# Fitting a minibinder to the helices of an HPt domain

How does a small protein hold on to a surface where greasy side chains lie among small residues and exposed charges? Burying the nonpolar parts can pay, but any polar group that gives up its water needs a new partner. That is the problem posed by this largely helical site on an HPt domain-containing protein from Telmatospirillum siberiense.

The target: MMKVGQMTSWNSEKILDPGPLTEAFGSIDADARKTLELFLTSTRPLLGALQMKLLTGDLSGAAAAAHSAKGAANVTGAFRLGSLCAEICTLLRQGDGERAQALAIGLPDAFAEVQEAIRRL

The starting binder, 73 residues long: MPAEISEPELAAFLFHGQVLELARRRGSPRGTRRFAERFADQLRLFAGSPGAAEVLRGLSRDELAEVREVLRE

Predicted structure:
């Protein structure tokens, strides 16, 4: 049961929704699968950069990295990871690096869930 | 002008350009517009960097036209 005061439910989003890529390519075909591979190879180091920028106090750089990761995740249908990145970005724009860092602890698991979901396609 | 785009940021930029090309080659108007919208977001983040200029030079005429339409909206 969700607690009162938690209006964002990023963890209730789908790990990987085939809808966006099916709309773009007609099915989860070779082009859609290439898109997912490109997503994984581009996004893992970007999330690493996001976490490093949080550790070094570069909040504006972290927000840019979070925004970029959100965009990649949403275009591929990785909505749970995308929503987590969106929430991190929002907190960083508000100057709340501590809460952003706390949410960022979940990034490795959220990425691993996407990676596993892609493997099962 | 900001510092040179980092390797991870360049990789994210390239990802959006590559998927835009895939959708264009498929002849998918919805896919092309969707990926052009995401590429335009990346361009707004990193505009002016040498890495962004290199990615832009790699786009086709049709891809550039779609990105320009999104930016005008």
């Amino acid at each position: 049961m969700m607690k009162v005061g938690q209006m964002t439910s990023w963890n209730s989003e789908k790990i990987l929704d085939p809808g966006p890529l099916t709309e773009a390519f007609g099915s989860i075909d070779a082009d859609a699968r290439k898109t997912l591979e490109l997503f994984l190879t581009s996004t893992r180091p970007l999330l690493g950069a996001l976490q490093m920028k949080l550790l070094t106090g570069d909040l504006s750089g972290a927000a840019a990295a979070a925004h970029s990761a959100k965009g990649a995740a949403n275009v591929t249908g990785a909505f749970r990871l995308g929503s987590l990145c969106a929430e991190i970005c929002t907190l960083l724009r508000q100057g709340d690096g501590e809460r952003a860092q706390a949410l960022a602890i979940g990034l490795p698991d959220a990425f691993a869930e996407v990676q596993e979901a892609i493997r099962r396609l | 002008m900001p510092a040179e785009i980092s390797e991870p940021e360049l990789a994210a930029f390239l990802f959006h350009g590559q998927v835009l090309e895939l959708a264009r080659r498929r002849g998918s108007p919805r896919g092309t517009r969707r990926f052009a919208e995401r590429f335009a977001d990346q361009l707004r983040l990193f505009a002016g960097s040498p890495g962004a200029a290199e990615v832009l030079r790699g786009l086709s005429r049709d891809e550039l036209a779609e990105v320009r339409e999104v930016l005008r909206e």

Every structure and outcome here is a model's prediction, and none is an experimental measurement. In each round, a script makes one or more replacements in the best binder so far, which we call the reference.

## Round 1: A12G

A12G comes out level with the reference in the prediction. The alanine, in the binder's first helix, only grazes the target's S42, L46 and S68, and glycine does the same. The methyl group seems to contribute little at this stage, and we keep the starting design.

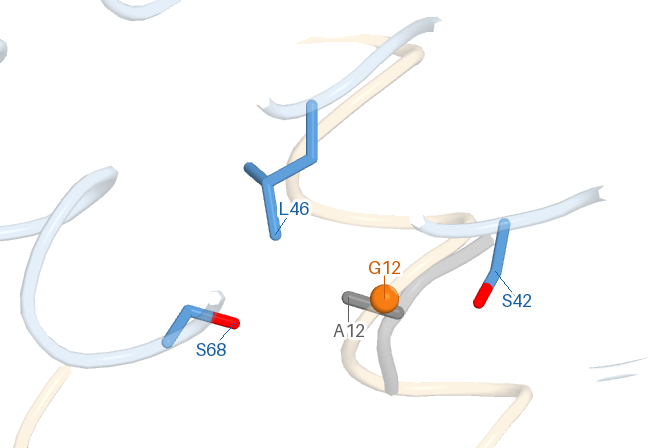
A12G near the target's S42, L46 and S68, with the old side chain in gray, the new one in orange and target residues in blue. Each close-up shows one of several predicted models, with close polar atoms joined by dashes; the text follows the consensus of the predictions, so the two can differ.

## Round 2: R34E

By the model, R34E is about as likely to bind as the reference, which stays. This arginine in the binder's second helix forms a salt bridge with the target's E23. Glutamate cannot do that, so we might expect a penalty. The variant's placement is uncertain, however, and the contacts leave the tie unexplained.

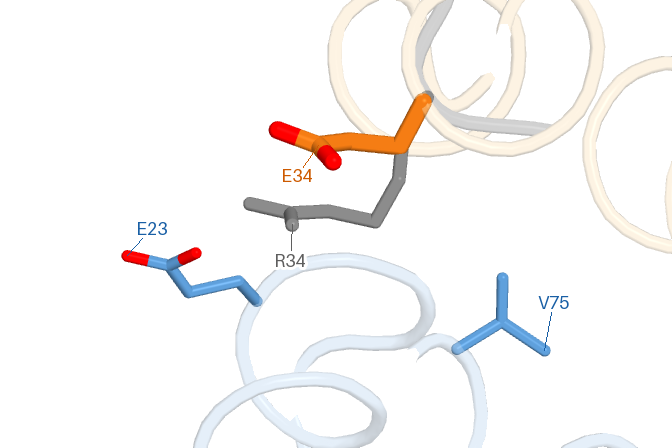
R34E with the target's E23 and V75.

## Round 3: R26H

R26H neither gains nor loses in the prediction, so it is not adopted. The first-helix arginine lies against the target's F25, hydrogen-bonds to its backbone, and pairs with the target's D29 and D31. Histidine is shorter and mostly uncharged, but without a reliable pose we cannot tell which interactions survive.

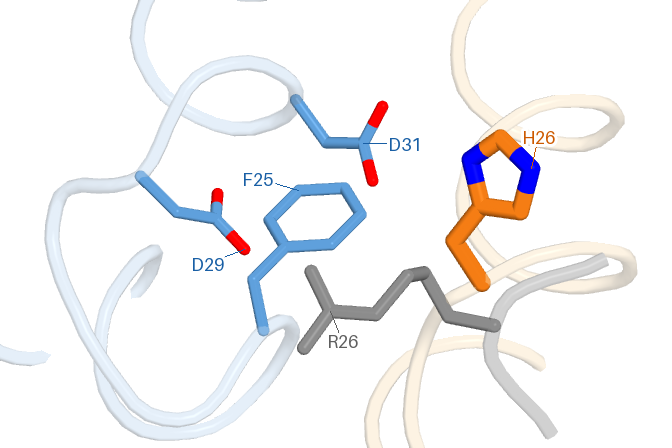
R26H with the target's F25, D29 and D31.

## Round 4: E9Y+H16Y

E9Y+H16Y comes out ahead in the prediction and becomes the reference. Both positions are in the binder's first helix. Position 9 stays peripheral, trading faint contact with the target's L46 and K53 for faint contact with A64. At position 16, histidine rests on the target's G71 and A72, whereas tyrosine rests on A72 and hydrogen-bonds to its backbone. Elsewhere, the binder's R30 loses its packing against the target's E23.

Small target residues leave backbone accessible, so the new bond is a plausible benefit, but neither replacement is tested alone.

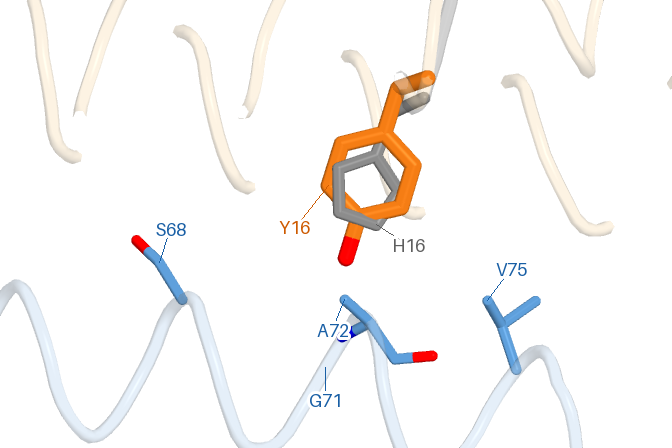
H16Y with the target's S68, G71, A72 and V75.

## Round 5: Q18E+S28G

With Q18E+S28G, the binder is less likely to bind, by the model, and we discard the pair. The first-helix glutamine leans on the target's L38, while the loop serine hydrogen-bonds to the backbone of the target's A24. The variant has no dependable pose. Either a charge beside leucine or a missing hydroxyl could be responsible.

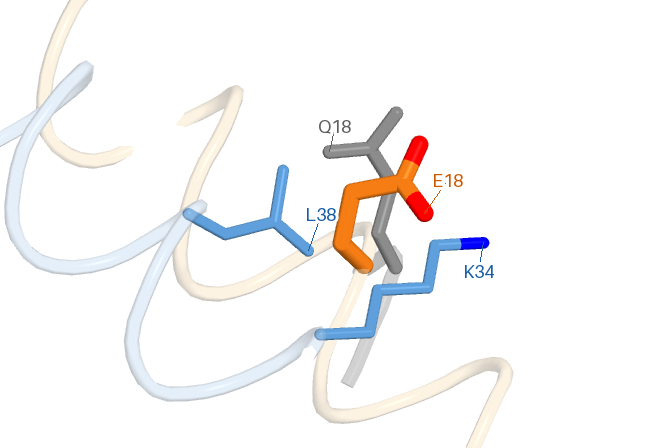
Q18E with the target's K34 and L38.

## Round 6: Y9W+L45E

Y9W+L45E falls behind in the prediction and is dropped. The binder's Y9 just brushes the target's A64, and its second-helix L45 lies against the target's H67. The pair adds bulk at one site and negative charge at the other. The model cannot place the result with confidence, and we cannot divide the blame.

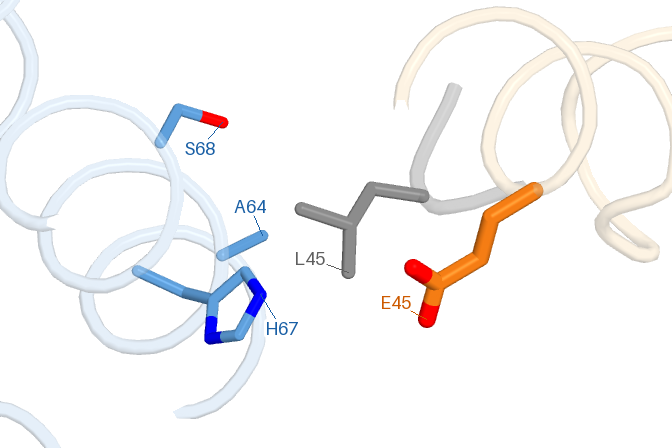
L45E, with the variant laid onto the earlier design's pose, beside the target's A64, H67 and S68.

## Round 7: L22A

L22A makes the design less likely to bind, by the model, so leucine stays. From the first helix, it reaches the target's F25, D31 and K34. Leucine suits an aromatic ring and the hydrocarbon stem of a lysine. Alanine is probably too short to cover them, although its pose is unresolved.

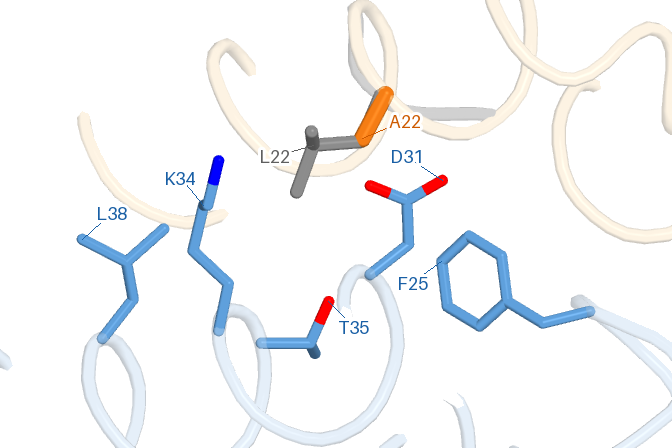
L22A with the target's F25, D31, K34, T35 and L38.

## Round 8: A23K

The prediction puts A23K behind the reference, and we leave it out. The binder's first-helix alanine sits at the fringe of the target's F25. A long, charged lysine may be hard to accommodate there, but no trustworthy pose is available to show it.

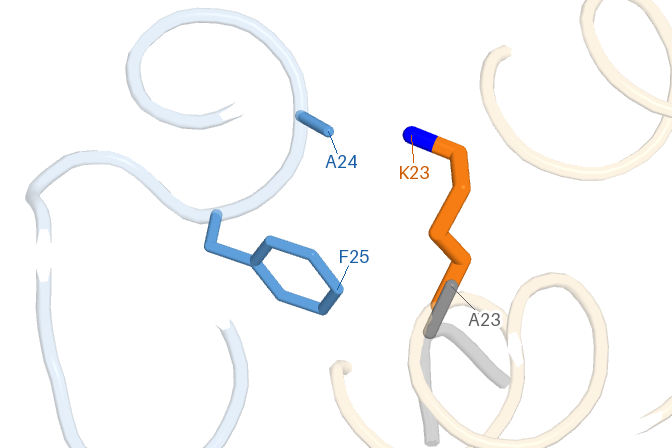
A23K with the target's A24 and F25.

## Round 9: F15W

F15W also comes out behind in the prediction, and phenylalanine is retained. This first-helix ring nestles among the target's T35, L38, F39, S42, A72, V75 and T76, a largely nonpolar pocket. The tryptophan variant cannot be placed reliably. A reasonable inference is that its larger ring overfills the space.

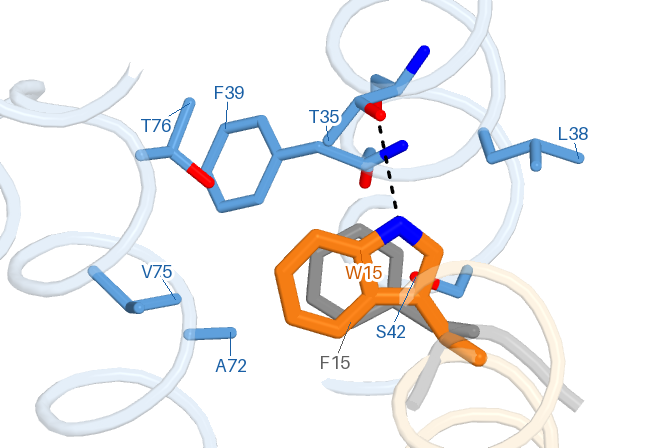
F15W with the target's T35, L38, F39, S42, A72, V75 and T76.

## Round 10: G31Q

By the model, G31Q is less likely to bind, so it too is set aside. The binder's glycine, in the second helix, makes glancing contact with the target's A24. Perhaps having no side chain allows a close approach, though the variant's position is too uncertain to confirm this.

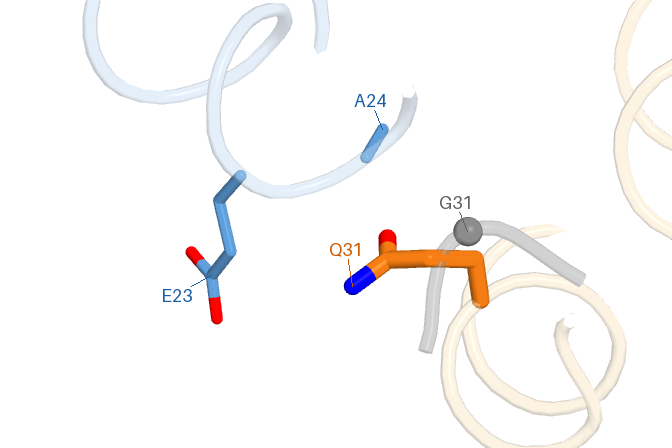
G31Q with the target's E23 and A24.

## Round 11: V19A

V19A comes out far ahead in the prediction and is carried forward. The first-helix valine presses on the target's T35 and L38, which alanine only skims. Meanwhile, the binder's Y16 gains contact with the target's G71, and its F15 loses contact with the target's T76.

Why would less contact help? The branched valine may prop the helices apart, so that trimming it lets the binder settle. Alanine also favors helix formation more than valine does. Both explanations are inferences.

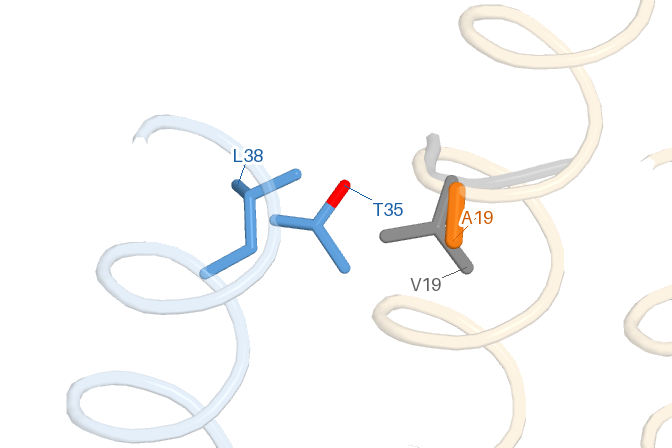
V19A with the target's T35 and L38.

## Round 12: L45R

With L45R, the design is more likely to bind, by the model, and we have a new reference. Like leucine, arginine lies against the target's H67, but it also forms a hydrogen bond to it. That seems to outweigh the nearby positive charge of the target's R93. Glutamate here belonged to a losing pair, so we have no clean comparison of the two charges.

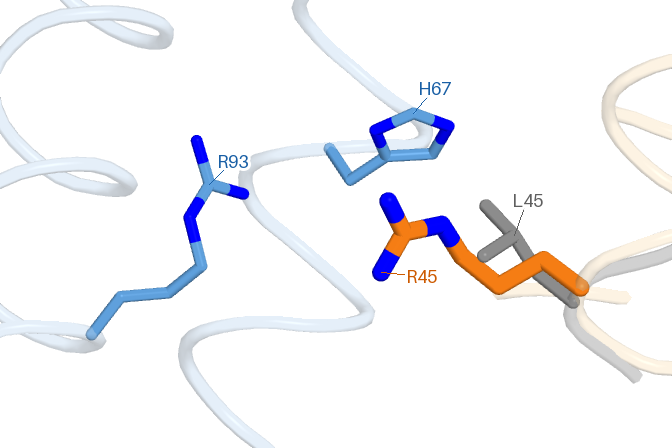
L45R with the target's H67 and R93.

## Round 13: L22R

L22R lands far behind in the prediction and is rejected. Arginine keeps leucine's contacts with the target's F25 and K34 and adds a salt bridge to D31. But it also brings positive charge close to K34, and the binder's A12 loses contact with the target's S68. Taken with the alanine result, this suggests the site prefers a substantial, uncharged side chain.

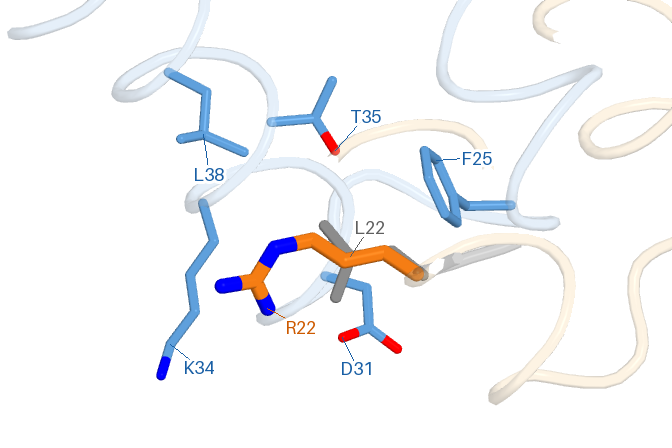
L22R with the target's F25, D31, K34, T35 and L38.

## Round 14: P8A

The model finds P8A far less likely to bind, so proline remains. Early in the first helix, its ring fits against the target's L46, A49, K53 and A65, of which alanine keeps only L46. The binder's A12 and Y16 also lose touch with the target's S68 and G71, respectively, suggesting that proline helps seat the whole helix.

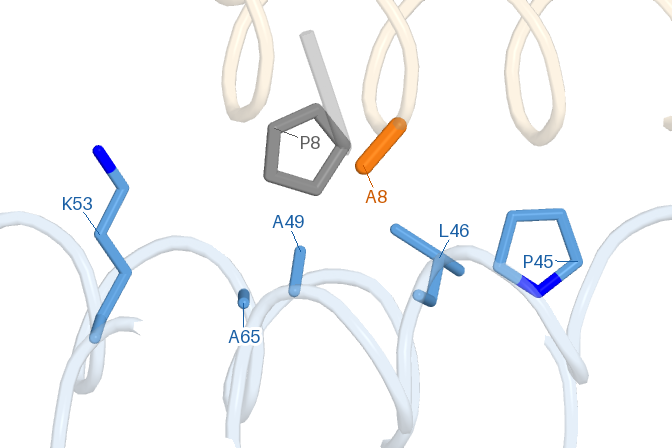
P8A with the target's P45, L46, A49, K53 and A65.

## Round 15: I5L

I5L ties with the reference in the prediction and is not kept. Isoleucine, in the loop before the binder's first helix, has no lasting contact with the target. Leucine reaches the target's P45, but this extra contact at the edge apparently adds little.

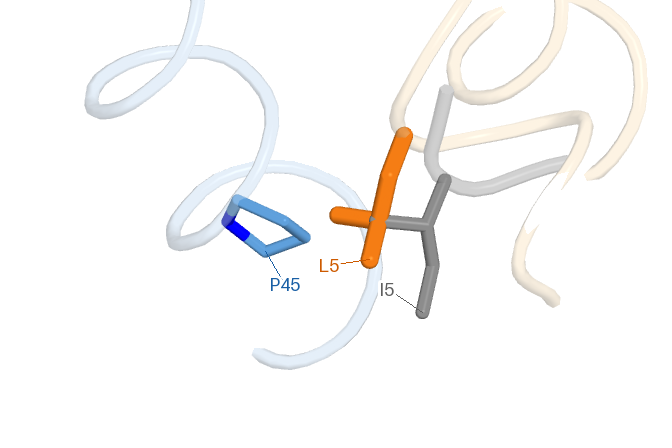
I5L with the target's P45.

## Round 16: P8Q

P8Q comes out far behind in the prediction, and again we keep proline. Glutamine retains the target's L46, A49 and A65 but loses K53. The binder's A12 and Y16 lose the same contacts as with P8A, and its F46 parts from the target's A64. Since both a smaller and a longer side chain fare badly, proline's compact, rigid ring is probably what matters.

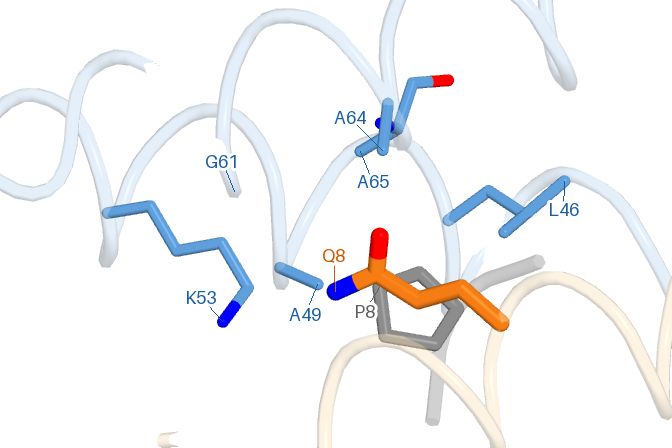
P8Q with the target's L46, A49, K53, G61, A64 and A65.

## Round 17: A12S

A12S is less likely to bind, by the model, and is discarded. The binder's alanine now sits firmly against the target's S68, while serine only brushes S68 and L46. The binder's P8, Y16 and F35 lose contact with the target's K53, G71 and A24, respectively. Glycine was tolerated in the starting design, so the difficulty may be finding room for a hydroxyl.

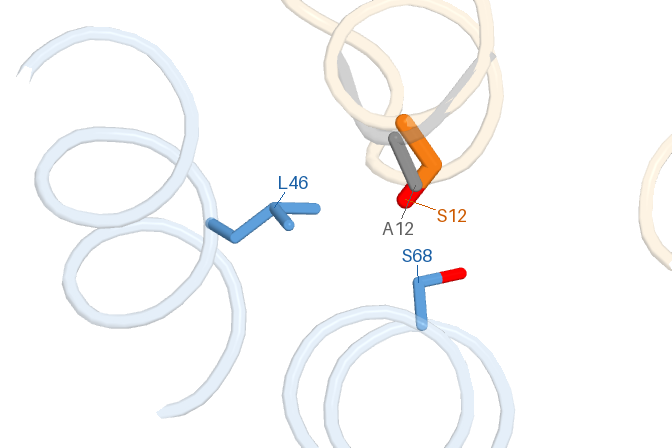
A12S with the target's L46 and S68.

## Round 18: A11D+L22R

The prediction places A11D+L22R far behind, leaving the reference unchanged. The binder's first-helix A11 contacts the target's S42 and L46, and aspartate exchanges L46 for P45. Arginine again lies against the target's F25 and K34 and pairs with D31. L22R alone already causes a large setback, so the aspartate's own effect is unknown.

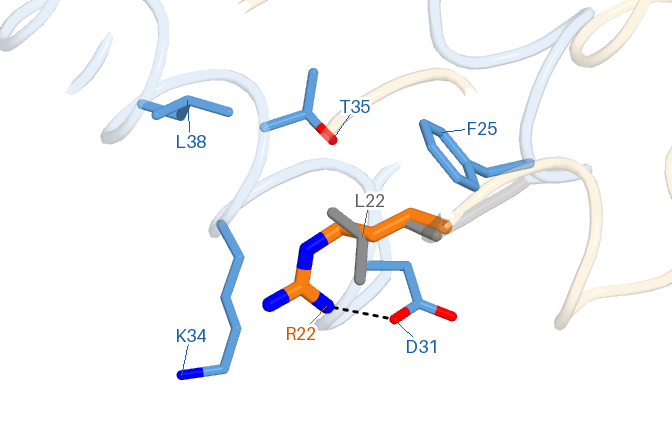
L22R with the target's F25, D31, K34, T35 and L38.

## What this target wants

The best design carries E9Y+H16Y+V19A+L45R. By the model, it is far more likely to bind than the starting design, and its interface is predicted with confidence.

Its sequence: MPAEISEPYLAAFLFYGQALELARRRGSPRGTRRFAERFADQLRRFAGSPGAAEVLRGLSRDELAEVREVLRE

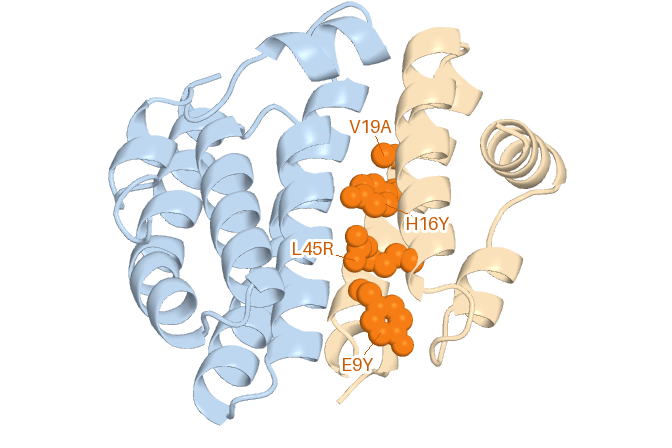
The final complex, with the target in pale blue, the binder in pale orange, and side chains that differ from the start as orange spheres.

The predictions favor a closely fitted first helix. That means proline at binder position 8 against the target's L46 and A49, phenylalanine at 15 in the pocket around the target's L38 and F39, and leucine at 22 over the target's F25 and K34. Between them, alanine suits positions 12 and 19. Tyrosine at 16 bonds to the backbone of the target's A72, though its benefit is seen only together with Y9.

Around this core, the predictions favor arginine at binder position 45, where it both lies against and hydrogen-bonds to the target's H67. The binder's R26, R30 and R34 pair with the target's acidic residues, although the early replacements at 26 and 34 bring no clear cost.

The predictions disfavor trading P8 for alanine or glutamine, enlarging F15, shrinking or charging L22, and putting longer polar side chains at binder positions 12, 23 or 31. On this surface, they reward a side chain that fits more consistently than one that simply adds a contact.